# Minibinder substitutions against an antitoxin SocA-like Panacea domain-containing protein

The starting design was a helical minibinder of 91 residues that had no well-defined position on its target, an antitoxin SocA-like Panacea domain-containing protein from Alphaproteobacteria. All structures and changes in binding described here were computed, not measured.

Target sequence: MTYDPKKAAQLIARFIQKSGGNSINVLKAVKLVYLADRESIGRYGFPILDETRVSMPHGPVNSTTYSHINGEYDLGACGWADYLEDKEHHQIALANTALTVDDLEELSDADLECVDAVWERFGVMNQWELRDWTHNPKNIPEWEDPNGASNPIPLIRIMTALGMENAKELADEVHDYRTIDRVFLAVRVH

Starting binder sequence: MSEEAREAIELLESIARGKNEEDKETIAHLIKMVKFLAMGRLRTPYRTIYRVLMAVLSSEEAKRVLELMREIAHSDESKFLIQRYISKIEQ

Folding the sequences together gives this model.
């Protein structure tokens, strides 16, 4: 129940596969990841990726995934590099174009449904249209202008913006599961 | 909350009284899993729950908790998966 950089890379790789090409614009990928996470929260009450989401001047992002895209981690050691090449000239490319959707083993069927829904709605937008759409409070009310910094977007604000009933209770449930998963992972079997 | 859920929680609370603080915490979280199961909102895999039950309870206690969870579960698929772990203990 920690951030899984392999899963994040597979999520981006799936969007590239959906495009029919071998690469995708970095800003577009960043926004599609946020929207996929948001879709999962709305559908299932849980995000795809276990990380902090933040308001940045150009809209919301998944903080740790954004840092991985920008090369702030050893991408070979964590398995990210098996799926994505380092970004170059505002593009991020598949490391292995022979992989199929079945090879993206960290993505559940529920995750794939979220990717499909987000691609169907937003895949036609370029990076500038996505930027403008996602930092518009009418579309993404949980985003707030950070005035040059970055501000956390709590899960409860996302759930509230999605119109989810009992958002506080649902956000507490995600927190409870993270705590429980951590405790259960630590339990040793004889 | 169902009668079986209440019974499972009471059993786990009784067992926890005899445990060290680490196992008491683990059992408190198992109690939360029973409550989530009763609400139809359990997301933790039954394999994980089984592993934890076997680590902190005796085989007989773990089997009884799983039997109660089988009755609590809302779907036939969940009941089937839980039964597989009960059968594994019976071997």
């Amino acid at each position: 129940m920690t951030y899984d950089p392999k899963k994040a890379a597979q999520l981006i790789a799936r969007f590239i596969q959906k495009s029919g090409g071998n690469s995708i614009n970095v800003l577009k990928a960043v926004k599609l990841v946020y929207l996929a996470d948001r879709e999962s929260i709305g559908r299932y009450g849980f995000p795809i990726l276990d990380e902090t989401r933040v308001s940045m001047p150009h809209g919301p992002v998944n903080s740790t995934t954004y840092s991985h895209i920008n090369g702030e981690y050893d991408l070979g050691a964590c398995g990210w590099a098996d799926y994505l090449e380092d970004k170059e000239h505002h593009q991020i490319a598949l490391a292995n174009t022979a992989l199929t959707v079945d090879d993206l083993e960290e993505l559940s069927d529920a995750d794939l449904e979220c990717v499909d829904a987000v691609w169907e709605r937003f895949g036609v937008m370029n990076q500038w249209e996505l930027r403008d759409w996602t930092h518009n409070p009418k579309n993404i009310p949980e985003w707030e202008d950070p005035n040059g910094a970055s501000n956390p977007i709590p899960l409860i604000r996302i759930m509230t913006a999605l119109g989810m009933e009992n958002a506080k209770e649902l956000a507490d449930e995600v927190h409870d599961y993270r705590t429980i998963d951590r405790v259960f992972l630590a339990v040793r079997v004889h | 909350m169902s009668e079986e859920a209440r019974e499972a929680i009471e059993l786990l609370e009784s067992i926890a009284r005899g445990k060290n603080e680490e196992d008491k915490e683990t059992i408190a979280h198992l109690i939360k899993m029973v409550k989530f199961l009763a609400m139809g909102r359990l997301r933790t895999p039954y394999r994980t729950i089984y592993r934890v039950l076997m680590a902190v309870l005796s085989s007989e206690e773990a089997k009884r908790v799983l039997e109660l969870m089988r009755e609590i579960a809302h779907s036939d698929e969940s009941k089937f998966l839980i039964q597989r772990y009960i059968s594994k203990i019976e071997q």

Each mutant was compared with the reference, meaning the best design up to that point. Residues belong to the binder unless identified as the target's.

## 1. R51V

R51, in helix 3, had no assignable partners because the starting pose was uncertain. Placed in the reference, R51V seemed unfavorable to predicted binding. The mutant also lacked a reliable pose, so contacts could not explain the difference.

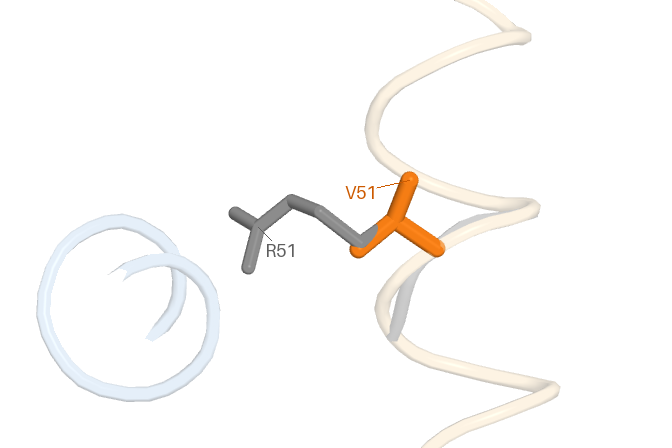
R51V, with the old side chain in gray and the new in orange; target residues, blue in the close-ups, are too distant to appear here. The close-ups each come from a single predicted structure, whose polar contacts are dashed; a bond that most other predictions lack is treated as absent in the text.

## 2. L30H

L30, in helix 2, likewise had no contacts that could be trusted. With L30H applied, binding was predicted to go down. The binder's placement stayed unresolved. A more polar side chain may have spoiled a hydrophobic surface, though no contacts confirmed this.

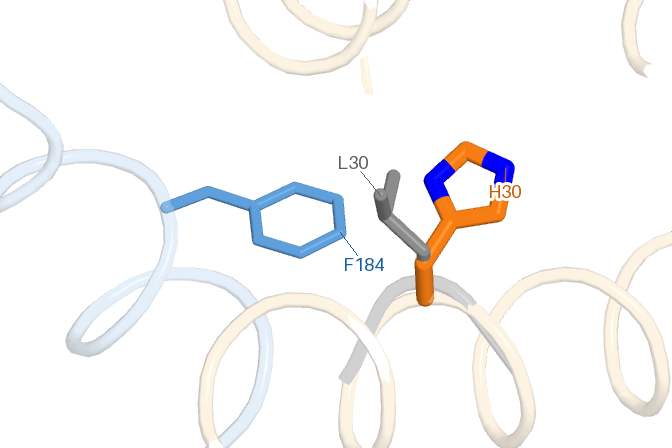
L30H beside target F184.

## 3. M33A

M33 was another helix 2 residue without defined partners. The M33A mutant's predicted affinity was higher than that of the starting design, and it became the reference.

The binder now took a definite pose, with A33 just grazing target I180. Nearby, F36 lay against the same target helix and K32 formed a salt bridge with target D176. The long methionine had probably obstructed this approach, whereas alanine left room and still suited a helix.

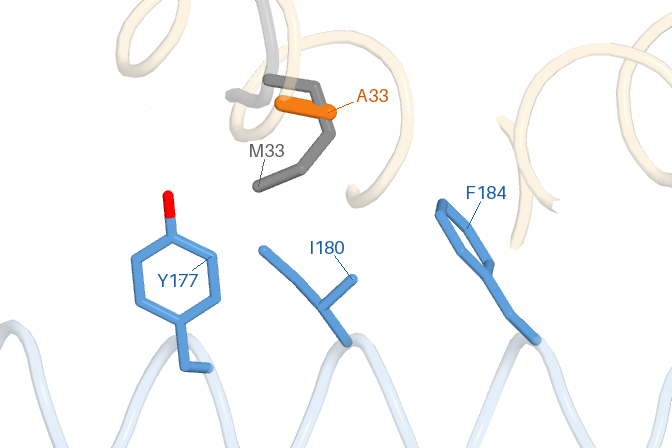
M33A with target Y177, I180 and F184.

## 4. T44F

T44, in the loop between helices 2 and 3, rested against target F184. In the model, T44F appeared unfavorable to binding. The pose became uncertain again. Although two aromatic rings can pack well together, this site may have had room only for a small side chain.

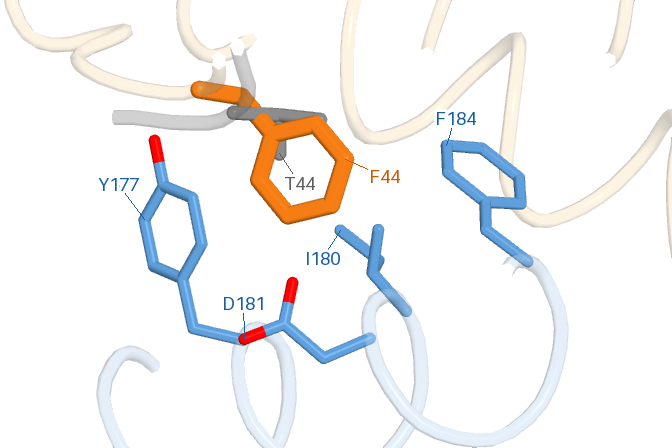
T44F with target Y177, I180, D181 and F184.

## 5. T44W and I49K

Both replaced residues met target F184, T44 closely and I49, in helix 3, only lightly. With the pair applied, predicted binding fell sharply. No dependable pose remained. Tryptophan may have crowded the site, as suspected for phenylalanine, or lysine may have put a charge in nonpolar surroundings. Their effects could not be separated.

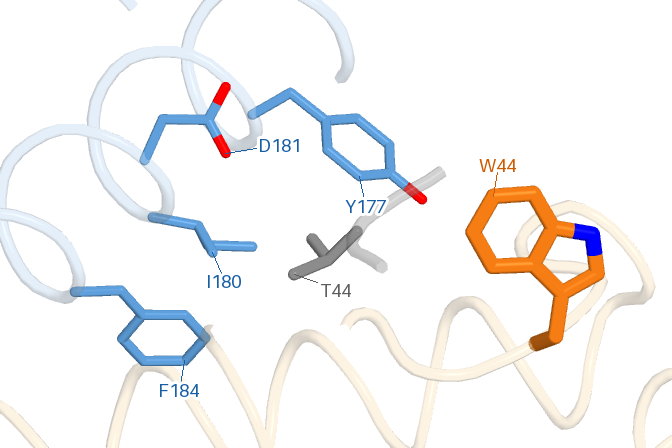
T44W with target Y177, I180, D181 and F184.

## 6. F36N

F36, in helix 2, lay across target E173, D176, Y177 and I180. The F36N mutant's computed affinity was far lower than the reference's. The binder could no longer be placed reliably. A short, polar asparagine presumably could not replace a broad ring spanning neighboring turns of the target helix.

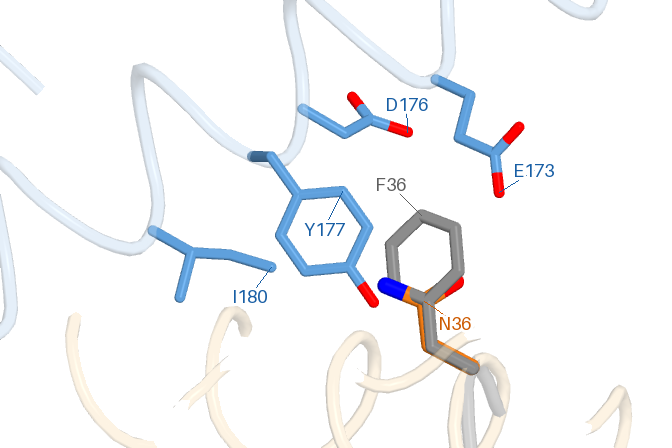
F36N with target E173, D176, Y177 and I180.

## 7. V52F

V52, in helix 3, sat against target F184 and V187. Placed in the reference, V52F seemed strongly unfavorable to predicted binding. The mutant had no settled pose. Since both side chains are hydrophobic, size or shape was the likely problem, with the ring too large for the space that valine filled.

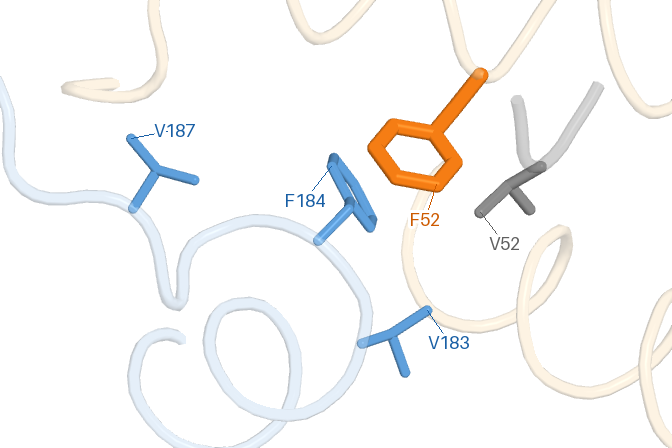
V52F with target V183, F184 and V187.

## 8. R41N and R43K

In the loop, R41 formed a salt bridge with target E173, and R43 leaned on target F46 and Y177. Both also had backbone hydrogen bonds to target Y177. With the two substitutions applied, binding was predicted to drop steeply. The pose lost its definition. Removing the charge at 41 or the flat guanidinium group at 43 could have been responsible, but neither was changed alone.

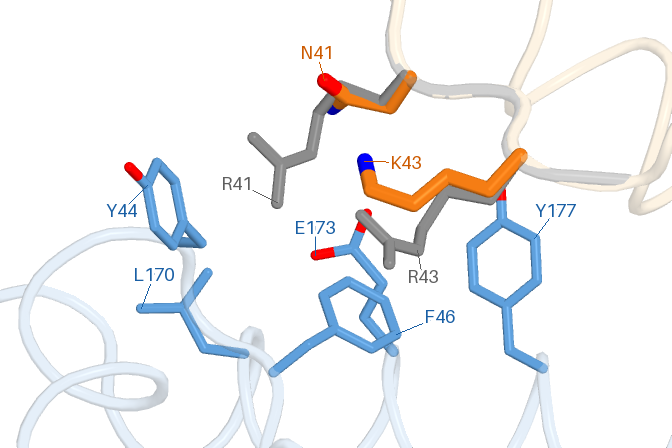
R41N and R43K with target Y44, F46, L170, E173 and Y177.

## 9. L42Y

Loop residue L42 made only glancing contact with target Y177. The L42Y mutant's predicted affinity was about the same as the reference's, and the substitution was not kept.

Tyrosine touched target Y177 just as lightly. Elsewhere, gains included packing of A33 against target F184 and F36 against target F46, while losses included the salt bridge from K32 to target D176. These shifts may have roughly cancelled.

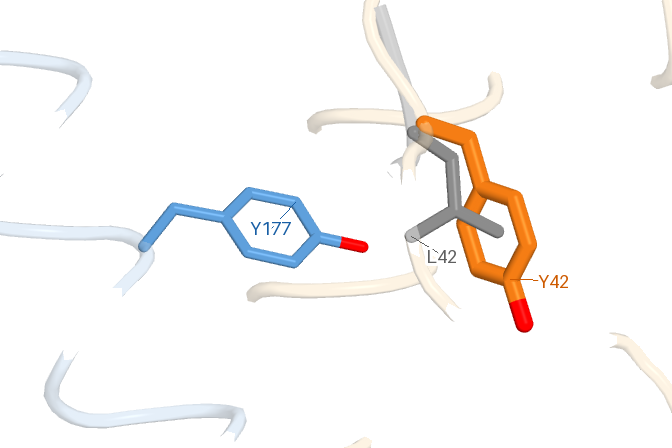
L42Y beside target Y177.

## 10. L42V

The same leucine, at the edge of target Y177, was next replaced by valine. L42V appeared highly unfavorable to modelled binding. No trustworthy pose emerged, which leucine's marginal contact did not explain. Because tyrosine was tolerated, valine's branching close to the backbone may have distorted the loop.

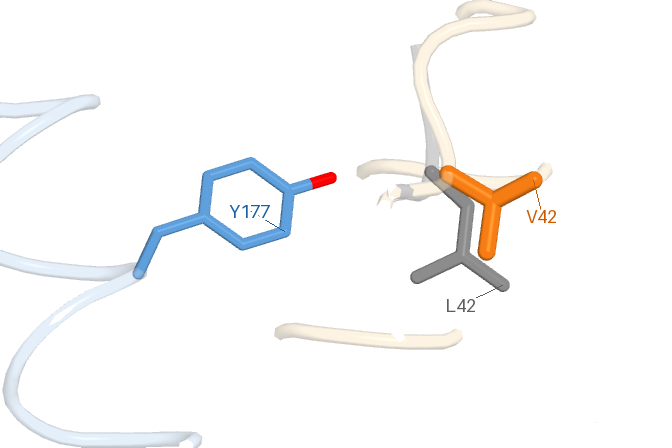
L42V beside target Y177.

## 11. A55Q

A55, in helix 3, brushed target V187 and R188. With A55Q applied, computed binding went down. The binder's position became unclear. Glutamine may have been too long for a spot where helix 3 passed close to the target.

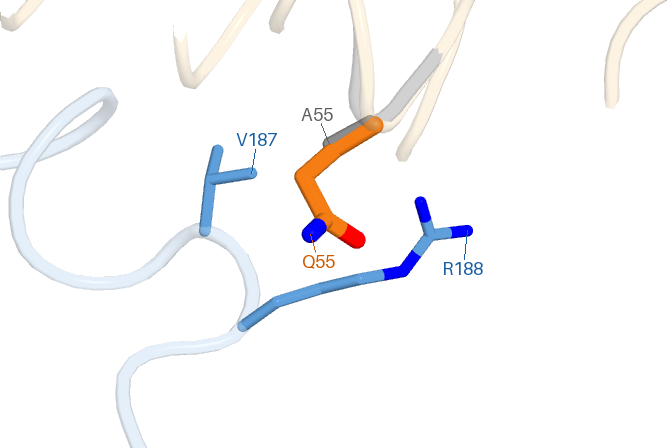
A55Q with target V187 and R188.

## 12. F36L and L42Q

F36 covered target E173, D176, Y177 and I180, while L42 skimmed target Y177. The double mutant's predicted affinity was lower than that of the reference, still the M33A design.

L36 only just reached target E173 and I180, and Q42 had no lasting contact. R41 gained packing against target E173, but K32 lost its salt bridge to target D176. Reduced coverage at 36 was a plausible cause, though glutamine may have contributed.

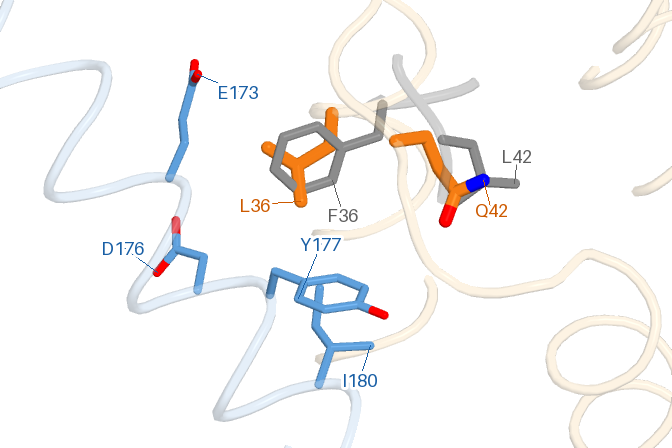
F36L and L42Q with target E173, D176, Y177 and I180.

## 13. E77R

E77, in helix 5, had no consistent contact with the target. Placed in the reference, E77R seemed strongly favorable to predicted binding, and it was carried forward with M33A.

R77 formed salt bridges with target D102 and D109, hydrogen-bonded to the backbone of target V101, L104 and L107, and packed against target L112. R43 also gained a hydrogen bond to target S40, packing against target A110 and a salt bridge with target D111. Glutamate had probably been repelled by this acidic region, whereas arginine offered the opposite charge and hydrogen-bond donors for exposed backbone carbonyls.

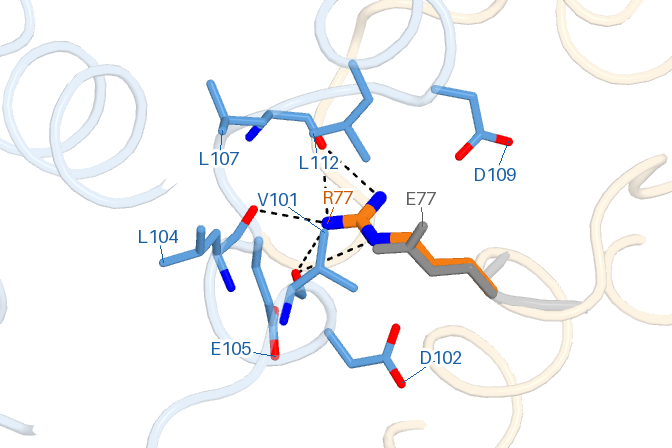
E77R with target V101, D102, L104, E105, L107, D109 and L112.

## 14. F36M

In the new reference, F36 rested on target E173, D176 and I180. With F36M applied, binding was expected to decrease. M36 lay against target Y177 instead. Together with the asparagine and leucine mutants, this suggested that the site preferred a flat, rigid ring and that hydrophobicity alone was not enough.

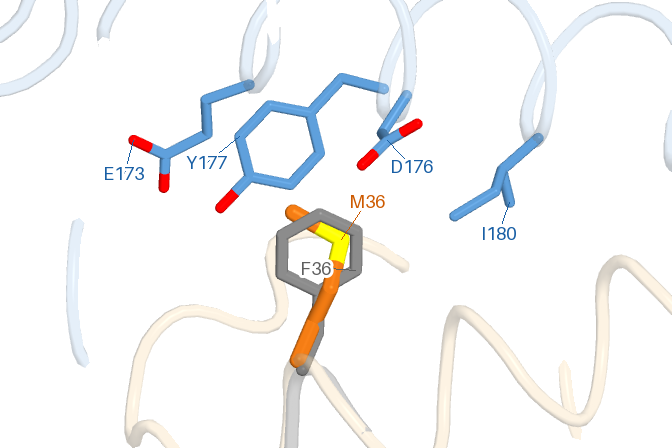
F36M with target E173, D176, Y177 and I180.

## 15. H29Q and F80R

H29, in helix 2, contacted target T179, I180, V183 and F184, while F80, in helix 5, lay against target D102. The double mutant's modelled affinity was higher, and it became the reference.

Q29 kept the histidine's contacts except that with target T179, and E25 gained packing against target V183. R80 formed a salt bridge with target D102. Giving that aspartate a charged partner in place of a nonpolar ring was a plausible benefit, but neither substitution could be credited alone.

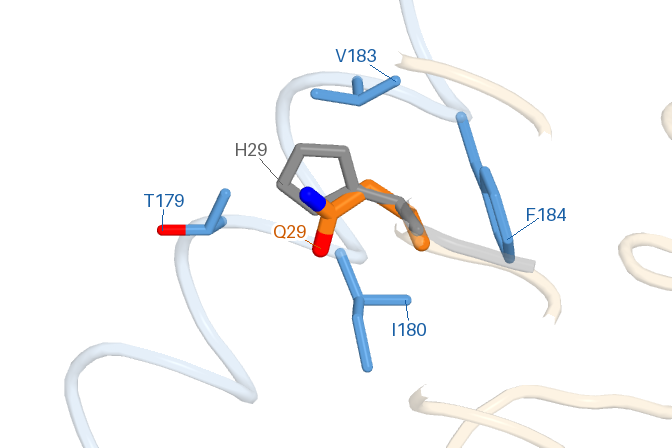
H29Q with target T179, I180, V183 and F184.

## 16. R41Q and S75L

R41 paired with target E173, and S75, in the loop before helix 5, hydrogen-bonded to target D109. Together, the substitutions appeared very unfavorable to predicted binding.

Q41 had a backbone hydrogen bond to target Y177 but no salt bridge, and L75 merely packed against target D109. R77 also lost its salt bridge to that aspartate, although R43 gained a hydrogen bond to the backbone of target P47. The decline probably reflected acidic groups losing their polar partners, with each substitution's share unknown.

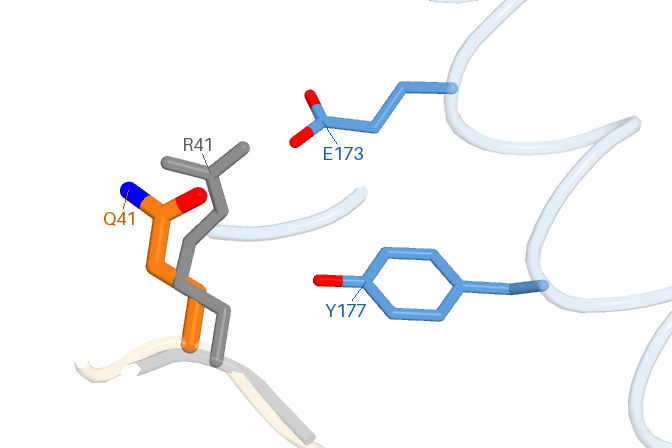
R41Q with target E173 and Y177.

## 17. P45K and R77K

Loop residue P45 sat against target E106. R77 bonded to the backbone of target V101, L104 and L107, paired with target D109 and touched target L112. With both lysines introduced, predicted binding went down.

K45 added a salt bridge to target E106. K77 still packed into its site, but its only remaining polar contact was to the backbone of target L107. Losses elsewhere included the salt bridge from R84 to target D103. Lysine probably could not reproduce arginine's spread of hydrogen bonds, although removing proline may also have loosened the loop.

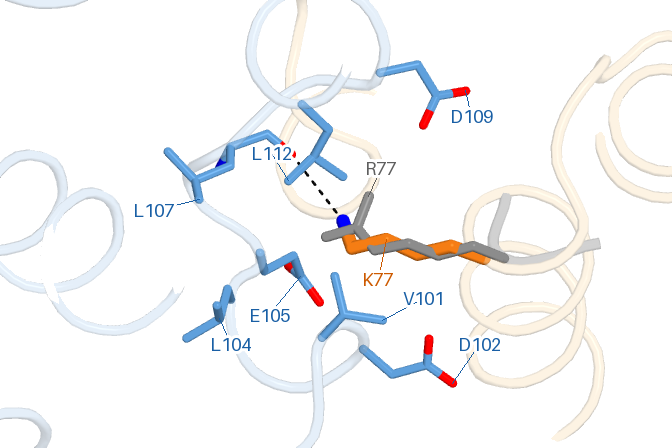
R77K with target V101, D102, L104, E105, L107, D109 and L112.

## 18. Y85S

Y85, in helix 5, hydrogen-bonded to target E105. The Y85S mutant's computed affinity was about equal to that of the reference, which stayed unchanged. S85 made no persistent contact, but new interactions included salt bridges from R47 to target E105 and from R77 to target D102. The tyrosine's bond was apparently dispensable or compensated for.

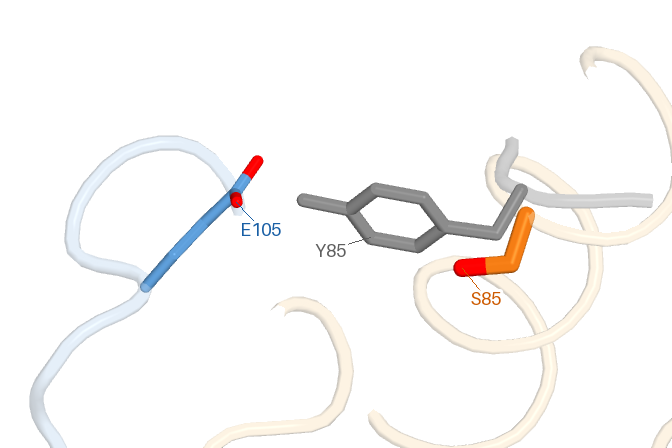
Y85S beside target E105.

## The final design

Mutant 15 was the best design overall. It carried H29Q, M33A, E77R and F80R, had a well-defined modelled interface, and was predicted to bind far better than the starting design.

Final binder sequence: MSEEAREAIELLESIARGKNEEDKETIAQLIKAVKFLAMGRLRTPYRTIYRVLMAVLSSEEAKRVLELMREIAHSDRSKRLIQRYISKIEQ

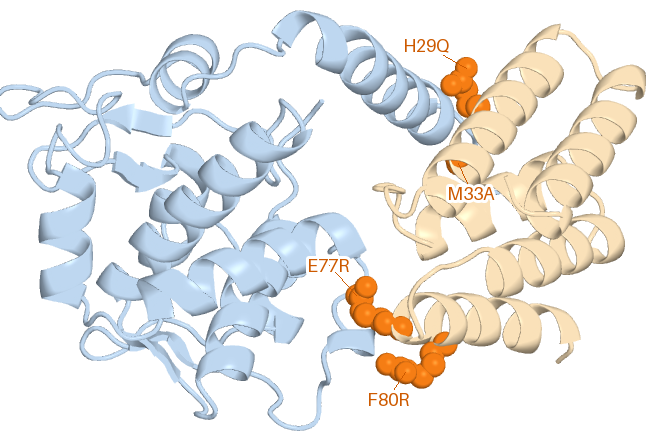
The final complex, with the target in pale blue, the binder in pale orange and the side chains that differ from the start as orange spheres.

## What this target wants from a binder

Along the target surface from E173 to V187, the predictions favored closely fitted packing: an aromatic ring at binder position 36, a small residue at 33, and compact side chains at 44, 52 and 55. Q29, L30, T44, T48 and V52 gathered around target F184. In the final model, R51 hydrogen-bonded to the backbone of target F184 and V187, which a valine side chain cannot do.

At the acidic target stretch from D102 to D111, the predictions favored positive charges and hydrogen-bond donors. Arginine at 77 had the clearest support. Around it, S75 and S78 bonded to target D109, R80 paired with target D102, and R84 with target D103 and E105. Further salt bridges joined R43 to target D111, R47 to target E106, R41 to target E173 and K32 to target D176.

The predictions argued against added bulk at 33, 44, 52 or 55, the nonaromatic replacements tried at 36, histidine at 30, valine at 42 or 51, and an acidic residue at 77. Double mutants suggested, less firmly, keeping R41, R43 and S75, and not treating lysine as interchangeable with arginine.